Minibinder design against a CopC domain-containing protein

The target is a CopC domain-containing protein from Caulobacterales, and the sequence used may be just one domain of it. The site lies mostly on beta strands, with a few loop residues alongside, and mixes hydrophobic side chains with arginines and other polar groups.

Target sequence: MPIKIKTQRTGRAVLMSVGLLCASFAMAQAHTMERAVSIASNAVLQTAPETFTVSYVHPARFGSVQLRTATGETVPIRYQPPANATTTFTIPLPKLAPDSYRLTWRVIAEDGHVMTGNVTFTIARR

Starting binder, a 66-residue minibinder: GAQMPPELSKMGGKYLDLLVEALNRTDDPDAIAEAMADFVVRNDPKVDPERILRDLRAYFREVYAQ

The predicted pose of the binder on its target:
């Protein structure tokens, strides 16, 4: 009965709680960076996403991205990153079959530090 | 963990361009360290080549261990 997911969300609930759902989209504070991602690690998605977005508080240069399946096979990504440092990177994803995936990326802070990020996610079978 | 060698913060945009290219070209941290060490040595003759290579290897191995 309480299948209702107060979290909640049908399209209306998303609209209703967008401001407050900033709380459910809390940015984890890292030592050398603060970042937000469009696909939370360990997410189970019902449809394959078309992009992955990562944002940083401070501008960074994009280094590399790799996508792998659960068995370790590399899935090619074609991404032409911005030439200059920027705060947001929107990475196009290929058409993904149902599977579990690990996305690893690296960016370079303006002081030269390399920052590595990882998410895992699953695209559910129907 | 291993720290970024301080000589790198002085190298500016050319170092960053080279690092972007290296990260795009390979996932081998030792190859990246060798390329970056070679750049540092060519641009700062006061730097000890063996020390900078050792420090960069440690740094990039840690970056790729994450």
């Amino acid at each position: 009965m309480p299948i209702k997911i107060k979290t909640q969300r049908t399209g209306r609930a998303v609209l209703m709680s967008v401001g407050l759902l900033c709380a459910s989209f809390a940015m984890a504070q890292a030592h050398t960076m603060e970042r937000a991602v469009s696909i939370a690690s360990n997410a189970v998605l019902q449809t394959a996403p078309e992009t992955f977005t990562v944002s940083y508080v401070h501008p960074a240069r994009f280094g590399s991205v790799q996508l792998r399946t659960a068995t370790g096979e590399t899935v090619p990504i074609r991404y032409q990153p911005p030439a200059n440092a920027t705060t947001t990177f929107t990475i196009p994803l290929p058409k993904l079959a149902p599977d579990s995936y690990r996305l690893t990326w690296r960016v370079i802070a303006e002081d030269g530090h390399v920052m590595t990020g990882n998410v895992t996610f699953t695209i559910a079978r129907r | 963990g291993a720290q970024m060698p301080p000589e790198l913060s002085k190298m500016g945009g050319k170092y960053l361009d080279l690092l972007v290219e290296a990260l795009n070209r390979t996932d081998d941290p030792d190859a990246i360290a060798e390329a970056m060490a070679d750049f540092v040595v060519r641009n700062d003759p006061k730097v000890d080549p063996e020390r900078i290579l050792r420090d960069l290897r440690a740094y990039f191995r840690e970056v790729y261990a994450q």

All structures and outcomes here are computed, and none is measured in an assay. Each round edits the running best, which begins as the starting binder. That design meets the target mainly through helices 2 and 4.

Round 1 changes V to E at position 20 and N to R at position 24, both in helix 2, and D to L at loop position 27. With these edits, the binder's predicted hold on the target loosens sharply. Beforehand, V20 rests on target R61 and I108, N24 grazes target G63, and D27 hydrogen-bonds to target Q66. The variant has no reliable pose. A charge beside the hydrophobic I108 may be costly, but the three effects cannot be separated.

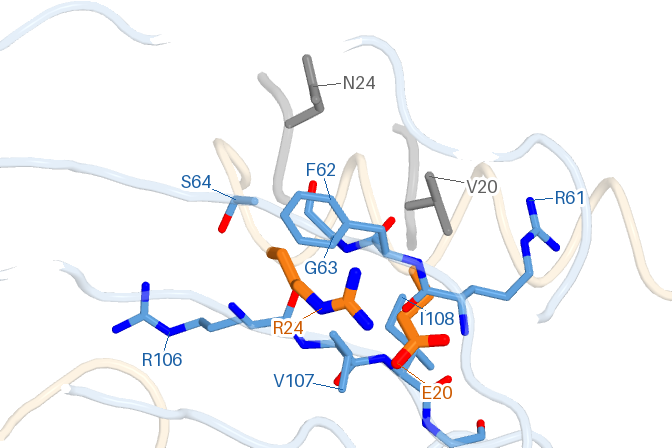
V to E at position 20 and N to R at position 24, laid onto the earlier pose near target R61, G63 and I108, with old side chains gray, new ones orange and target residues blue. Only one of the repeated predictions is pictured each time, with dashes for its possible hydrogen bonds; the text follows the consensus of the predictions, so the two can differ.

Round 2 changes D to Y at loop position 27. The interface is likely worse than that of the running best. The aspartate's hydrogen bond to target Q66 gives way to simple packing by the ring, which suggests that this amide is better served by a small polar partner.

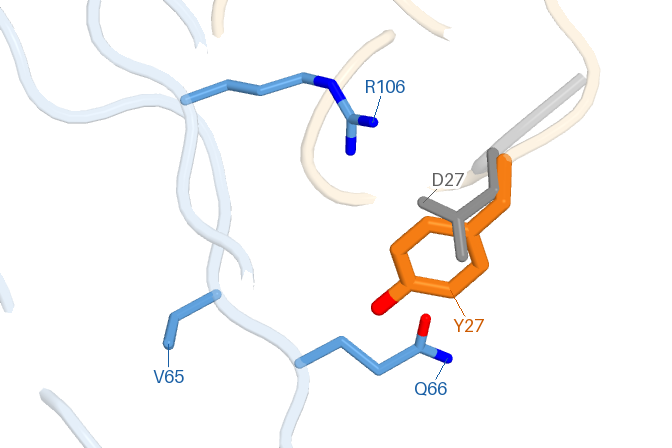
D to Y at position 27, with target V65, Q66 and R106.

Round 3 changes Q to G at position 66, the binder's last residue. Carrying this edit, the binder is predicted to bind worse than the running best. The glutamine lies against target T116, whereas glycine keeps no lasting contact. Even a terminal side chain appears to contribute.

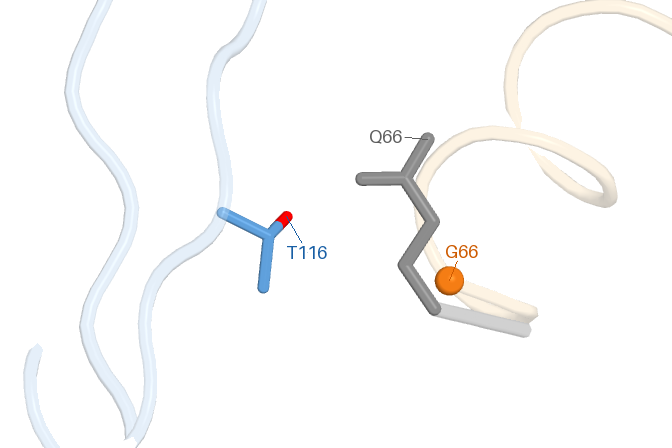
Q to G at position 66, with target T116.

Round 4 changes L to H at position 23 in helix 2. Predicted binding drops steeply. Histidine touches target G63 and I108 just as leucine does, and binder L19 gains a contact with target G112, so lost contacts do not explain the result. A polar ring probably suits this nonpolar patch poorly.

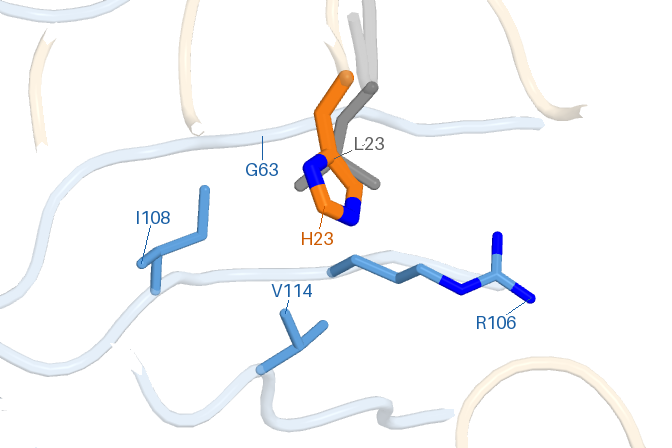
L to H at position 23, with target G63, R106, I108 and V114.

Round 5 changes D to I at position 17 in helix 2, F to A at position 60 in helix 4, and Q to M at position 66. The modelled hold becomes much looser. In the running best, D17 forms a salt bridge with target R61, F60 brushes target V114, and binder Q66 sits on target T116. No dependable pose remains. Losing the salt bridge could matter, as could removing a large ring that may support the binder's fold.

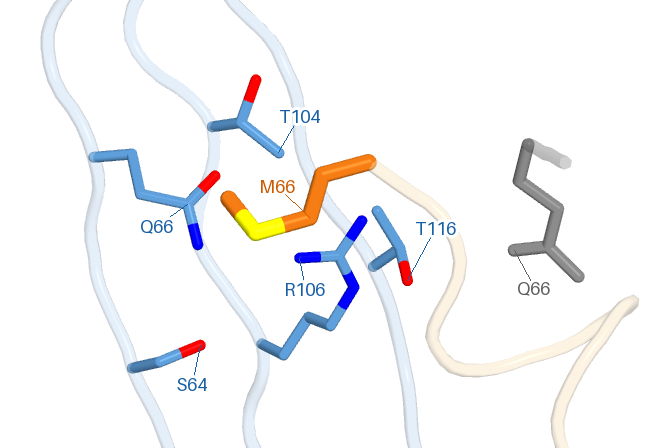
Q to M at position 66, laid onto the earlier pose near target T104, R106 and T116.

Round 6 changes V to D at position 63 in helix 4. The interface is likely far worse than that of the running best. The valine packs against target V114 while its backbone hydrogen-bonds to target T116, and with aspartate the binder cannot be placed with confidence. A short, charged side chain is plausibly a poor cover for V114.

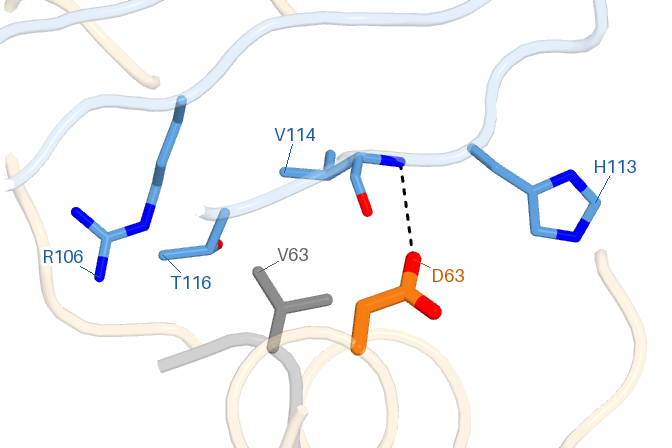
V to D at position 63, with target R106, V114 and T116.

Round 7 changes Y to L at position 64 in helix 4. The binder is expected to bind about like the running best, which stays in place. Leucine leans on target R106 as tyrosine does and adds a backbone hydrogen bond to it, while binder D27 loses its bond to target Q66. An aromatic ring seems optional here.

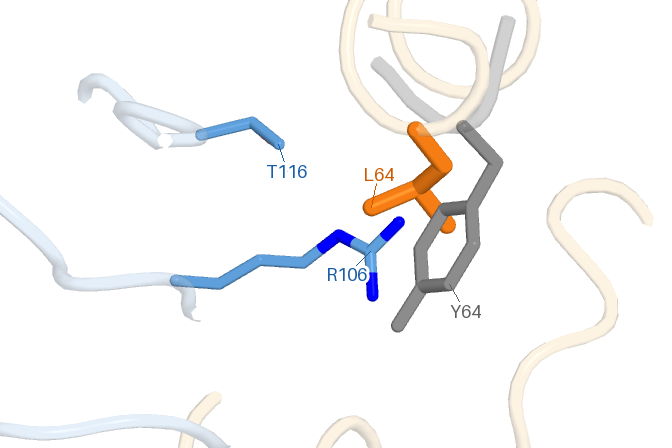
Y to L at position 64, with target R106 and T116.

Round 8 changes Y to L at both positions 59 and 64 in helix 4. Predicted binding falls a long way. Y59 had hydrogen-bonded to the backbone of target V114 and Y64 had rested on target R106, but the variant has no trustworthy pose. Since the edit at 64 is tolerated alone, suspicion falls on position 59, where leucine offers neither the hydroxyl nor the broad ring.

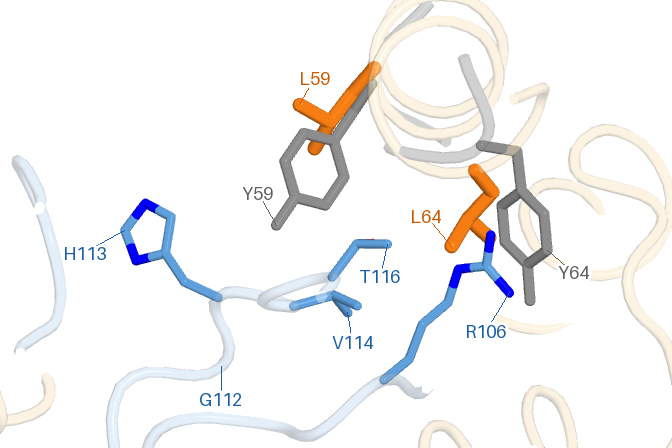
Y to L at positions 59 and 64, laid onto the earlier pose near target R106, H113 and V114.

Round 9 changes L to F at position 23. The predicted hold tightens, and this variant becomes the running best. Phenylalanine keeps the contacts with target G63 and I108 and also reaches target R106 and V114, although binder V20 no longer touches I108. Glycine has no side chain, so G63 probably leaves room that a larger nonpolar group can fill.

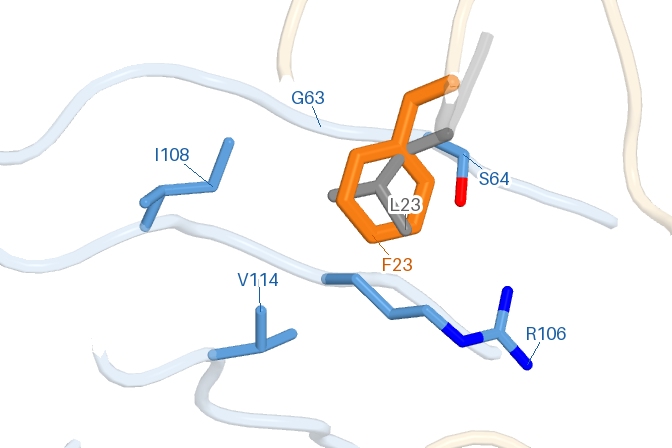
L to F at position 23, with target G63, R106, I108 and V114.

Round 10 changes M to Y at loop position 4, F to W at position 60, and V to D at position 63. The interface is likely worse than that of the running best. Y4 keeps the methionine's packing on target G112 and H113 and adds a hydrogen bond to the G112 backbone. W60 presses on target V114, and D63 forms a salt bridge with target R106 and a hydrogen bond to target T116. However, binder positions 23, 59 and 63 all lose their contacts with V114, and binder Q66 leaves T116. The new bonds apparently fail to repay those losses, though no single edit can be blamed.

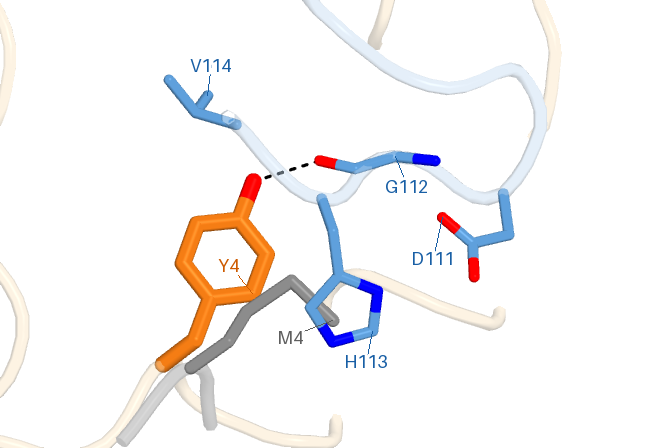
M to Y at position 4, with target D111, G112, H113 and V114.

Round 11 changes N to Q at position 24. The binder is predicted to bind much like the running best, and the edit is not kept. Asparagine only skims target G63, and the longer amide skims both G63 and target P81, seemingly too lightly to matter.

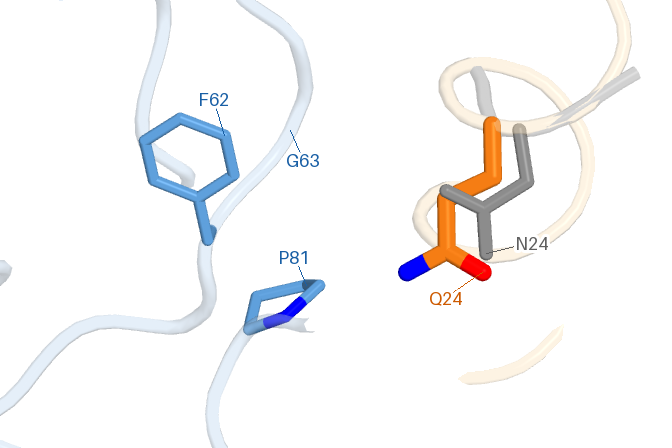
N to Q at position 24, with target F62, G63 and P81.

Round 12 changes Y to D at position 59 and Q to F at position 66. Computed binding drops heavily. D59 loses the tyrosine's hydrogen bond to the target V114 backbone and finds no stable partner, while F66 lies on target N118 instead of T116. The pose shifts, with binder M4 trading target H113 for D111. This fits a role for the ring at 59 in positioning the binder, although either edit may contribute.

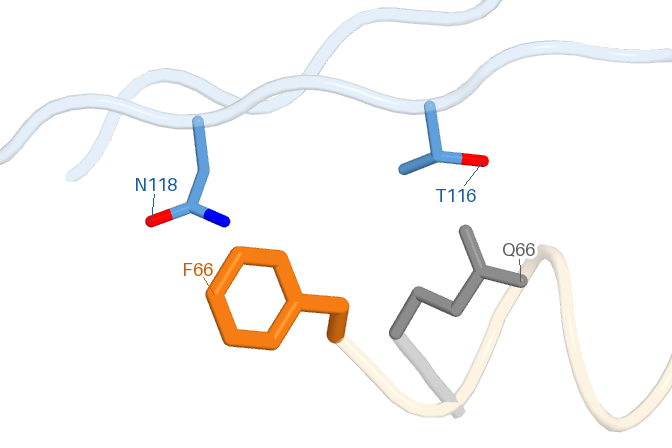
Q to F at position 66, with target T116 and N118.

Round 13 changes F to M at position 23. The predicted hold stays about the same, so phenylalanine remains. Methionine reaches the same target residues, G63, R106, I108 and V114. Binder L16 and V20 gain contact with I108 and binder N24 bonds to the target F62 backbone, while binder V63 loses its backbone bond to target T116. Nonpolar reach seems to count for more than aromaticity.

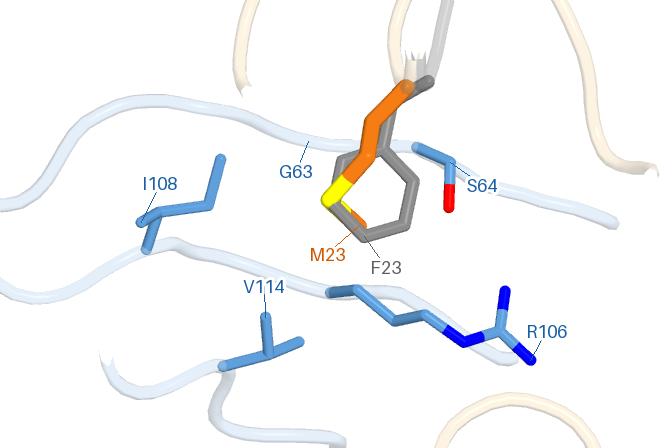
F to M at position 23, with target G63, R106, I108 and V114.

Round 14 changes L to A at position 19 in helix 2. The interface is likely much worse than that of the running best. Leucine sits firmly on target I108, which alanine hardly reaches. Binder L16 picks up I108, and binder Y15 packs against target G112 and bonds to its backbone, but these gains appear no substitute for hydrophobic bulk at 19.

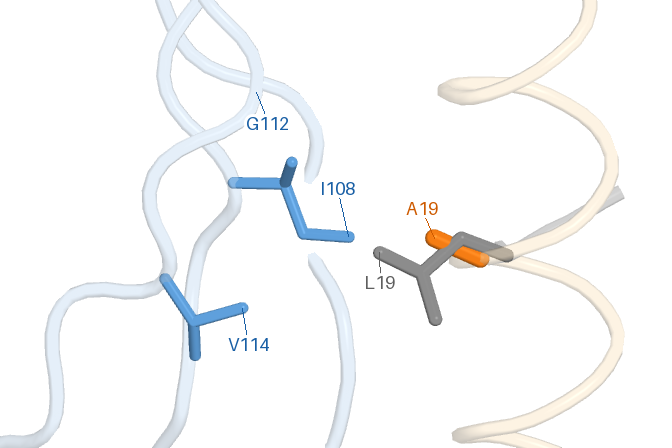
L to A at position 19, with target I108, G112 and V114.

Round 15 changes L to V at position 16 and V to A at position 20, both in helix 2. The binder is predicted to bind better than the running best, and both edits are carried forward. Position 16 moves from target E110 to target R61 and I108, while A20 keeps the contact with R61. Binder Y15 gains target G112, and binder V63 loses its backbone bond to target T116. The smaller pair may let the helix settle more snugly, though neither edit is tested alone.

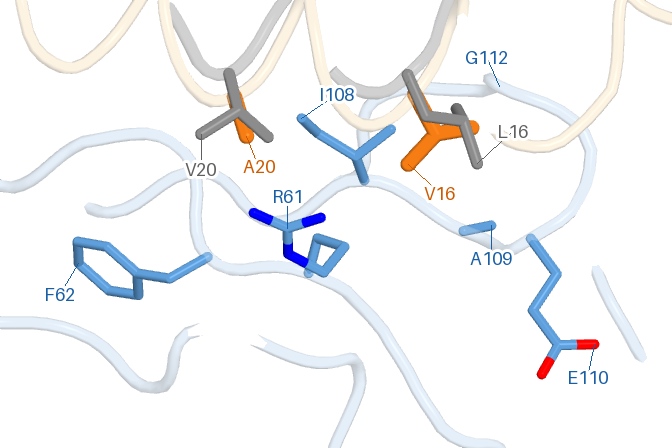
L to V at position 16 and V to A at position 20, with target R61, I108, E110 and G112.

Round 16 changes L to A at position 8 in helix 1, D to E at position 27, and Y to W at position 59. Predicted binding stays roughly level, and the running best is unchanged. Position 8 gives up a faint contact with target D111, and E27 merely brushes target S64 and R106 in place of the bond to target Q66. W59 swaps the hydrogen bond to target V114 for packing on target H113. A large ring may therefore serve at 59 without that bond, unless the other edits mask a cost.

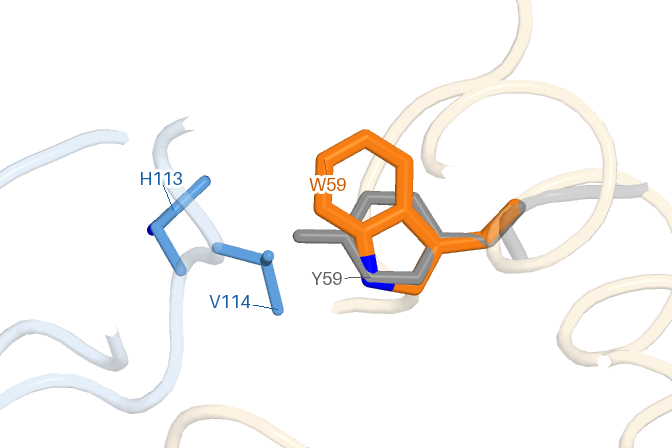
Y to W at position 59, with the old binder laid onto the new pose near target H113 and V114.

Round 17 changes L to A at position 8, F to M at position 23, and N to Q at position 24. The modelled hold tightens, and all three edits enter the running best. A8 again loses the light touch on target D111. M23 covers target G63, R106, I108 and V114, giving up only S64. Q24 now hydrogen-bonds to the target F62 backbone and packs against target P81, where asparagine had only grazed G63. The edits at 23 and 24 were each neutral on an earlier design, so the gain may depend on the combination or on the smaller residues at 16 and 20.

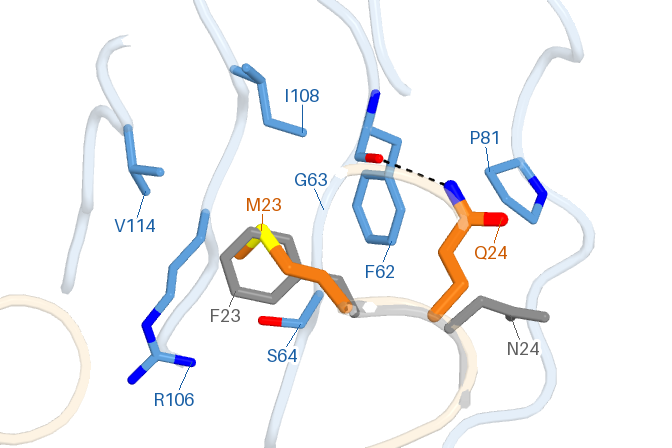
F to M at position 23 and N to Q at position 24, with target F62, G63, P81, I108 and V114.

Round 18 changes M to E at position 23, Q to W at position 24, and V to E at position 63. The interface is likely far worse than that of the running best. No credible pose emerges. Acids replace two nonpolar side chains that cover target V114, and tryptophan replaces the amide that bonds to target F62, so any of the three could be responsible.

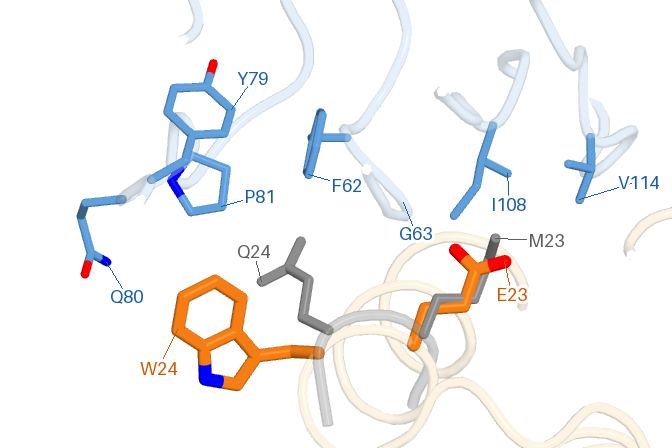
M to E at position 23 and Q to W at position 24, laid onto the earlier pose near target F62, P81, I108 and V114.

Round 19 changes V to R at position 63. The binder is expected to bind like the running best, and valine stays. Arginine still packs against target V114, hydrogen-bonds to that residue's backbone, and uses its own backbone to bond to target R106. Binder Y59 gains packing on V114, while binder Q66 loses a hydrogen bond to target T116. Charge is thus tolerated here, perhaps because arginine's long hydrocarbon stem can stand in for valine.

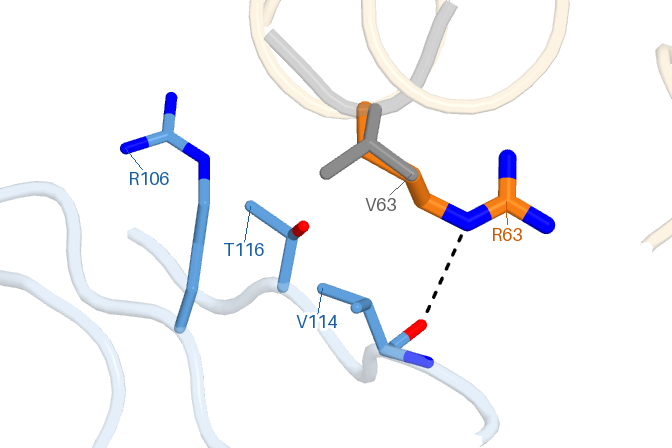
V to R at position 63, with target R106, V114 and T116.

The overall best is the design from round 17, with A8, V16, A20, M23 and Q24 as its differences from the start. It is predicted to bind far better than the starting binder, and its interface is modelled with confidence.

Final binder: GAQMPPEASKMGGKYVDLLAEAMQRTDDPDAIAEAMADFVVRNDPKVDPERILRDLRAYFREVYAQ

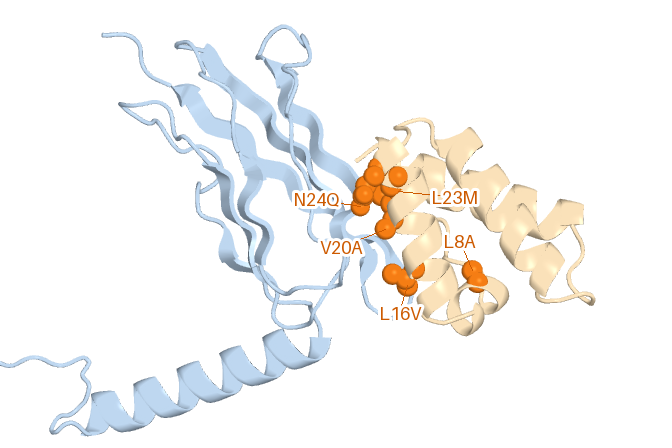
The final complex, with the target pale blue, the binder pale orange and the side chains that differ from the start as orange spheres.

For this target, the predictions favor nonpolar cover over target G63, I108 and V114. That means leucine at binder position 19, methionine or phenylalanine at 23, and a side chain at 63 that packs on V114, such as valine or arginine. They also favor the small pair V16 and A20 against target R61 and, in that setting with M23, a glutamine at 24 that reaches the target F62 backbone.

Around this center, the favored design keeps a large ring at binder position 59, tyrosine or leucine at 64 against target R106, and glutamine at 66 on target T116. It also retains the salt bridge from binder D17 to target R61 and the packing of binder M4 on target G112 and H113, though neither is tested alone. The predictions argue against histidine at 23, alanine at 19, aspartate at 63, tyrosine at 27 and glycine at 66. Acids at 20 or 23, glutamate at 63, and leucine or aspartate at 59 also look best avoided, although that evidence comes only from combined edits.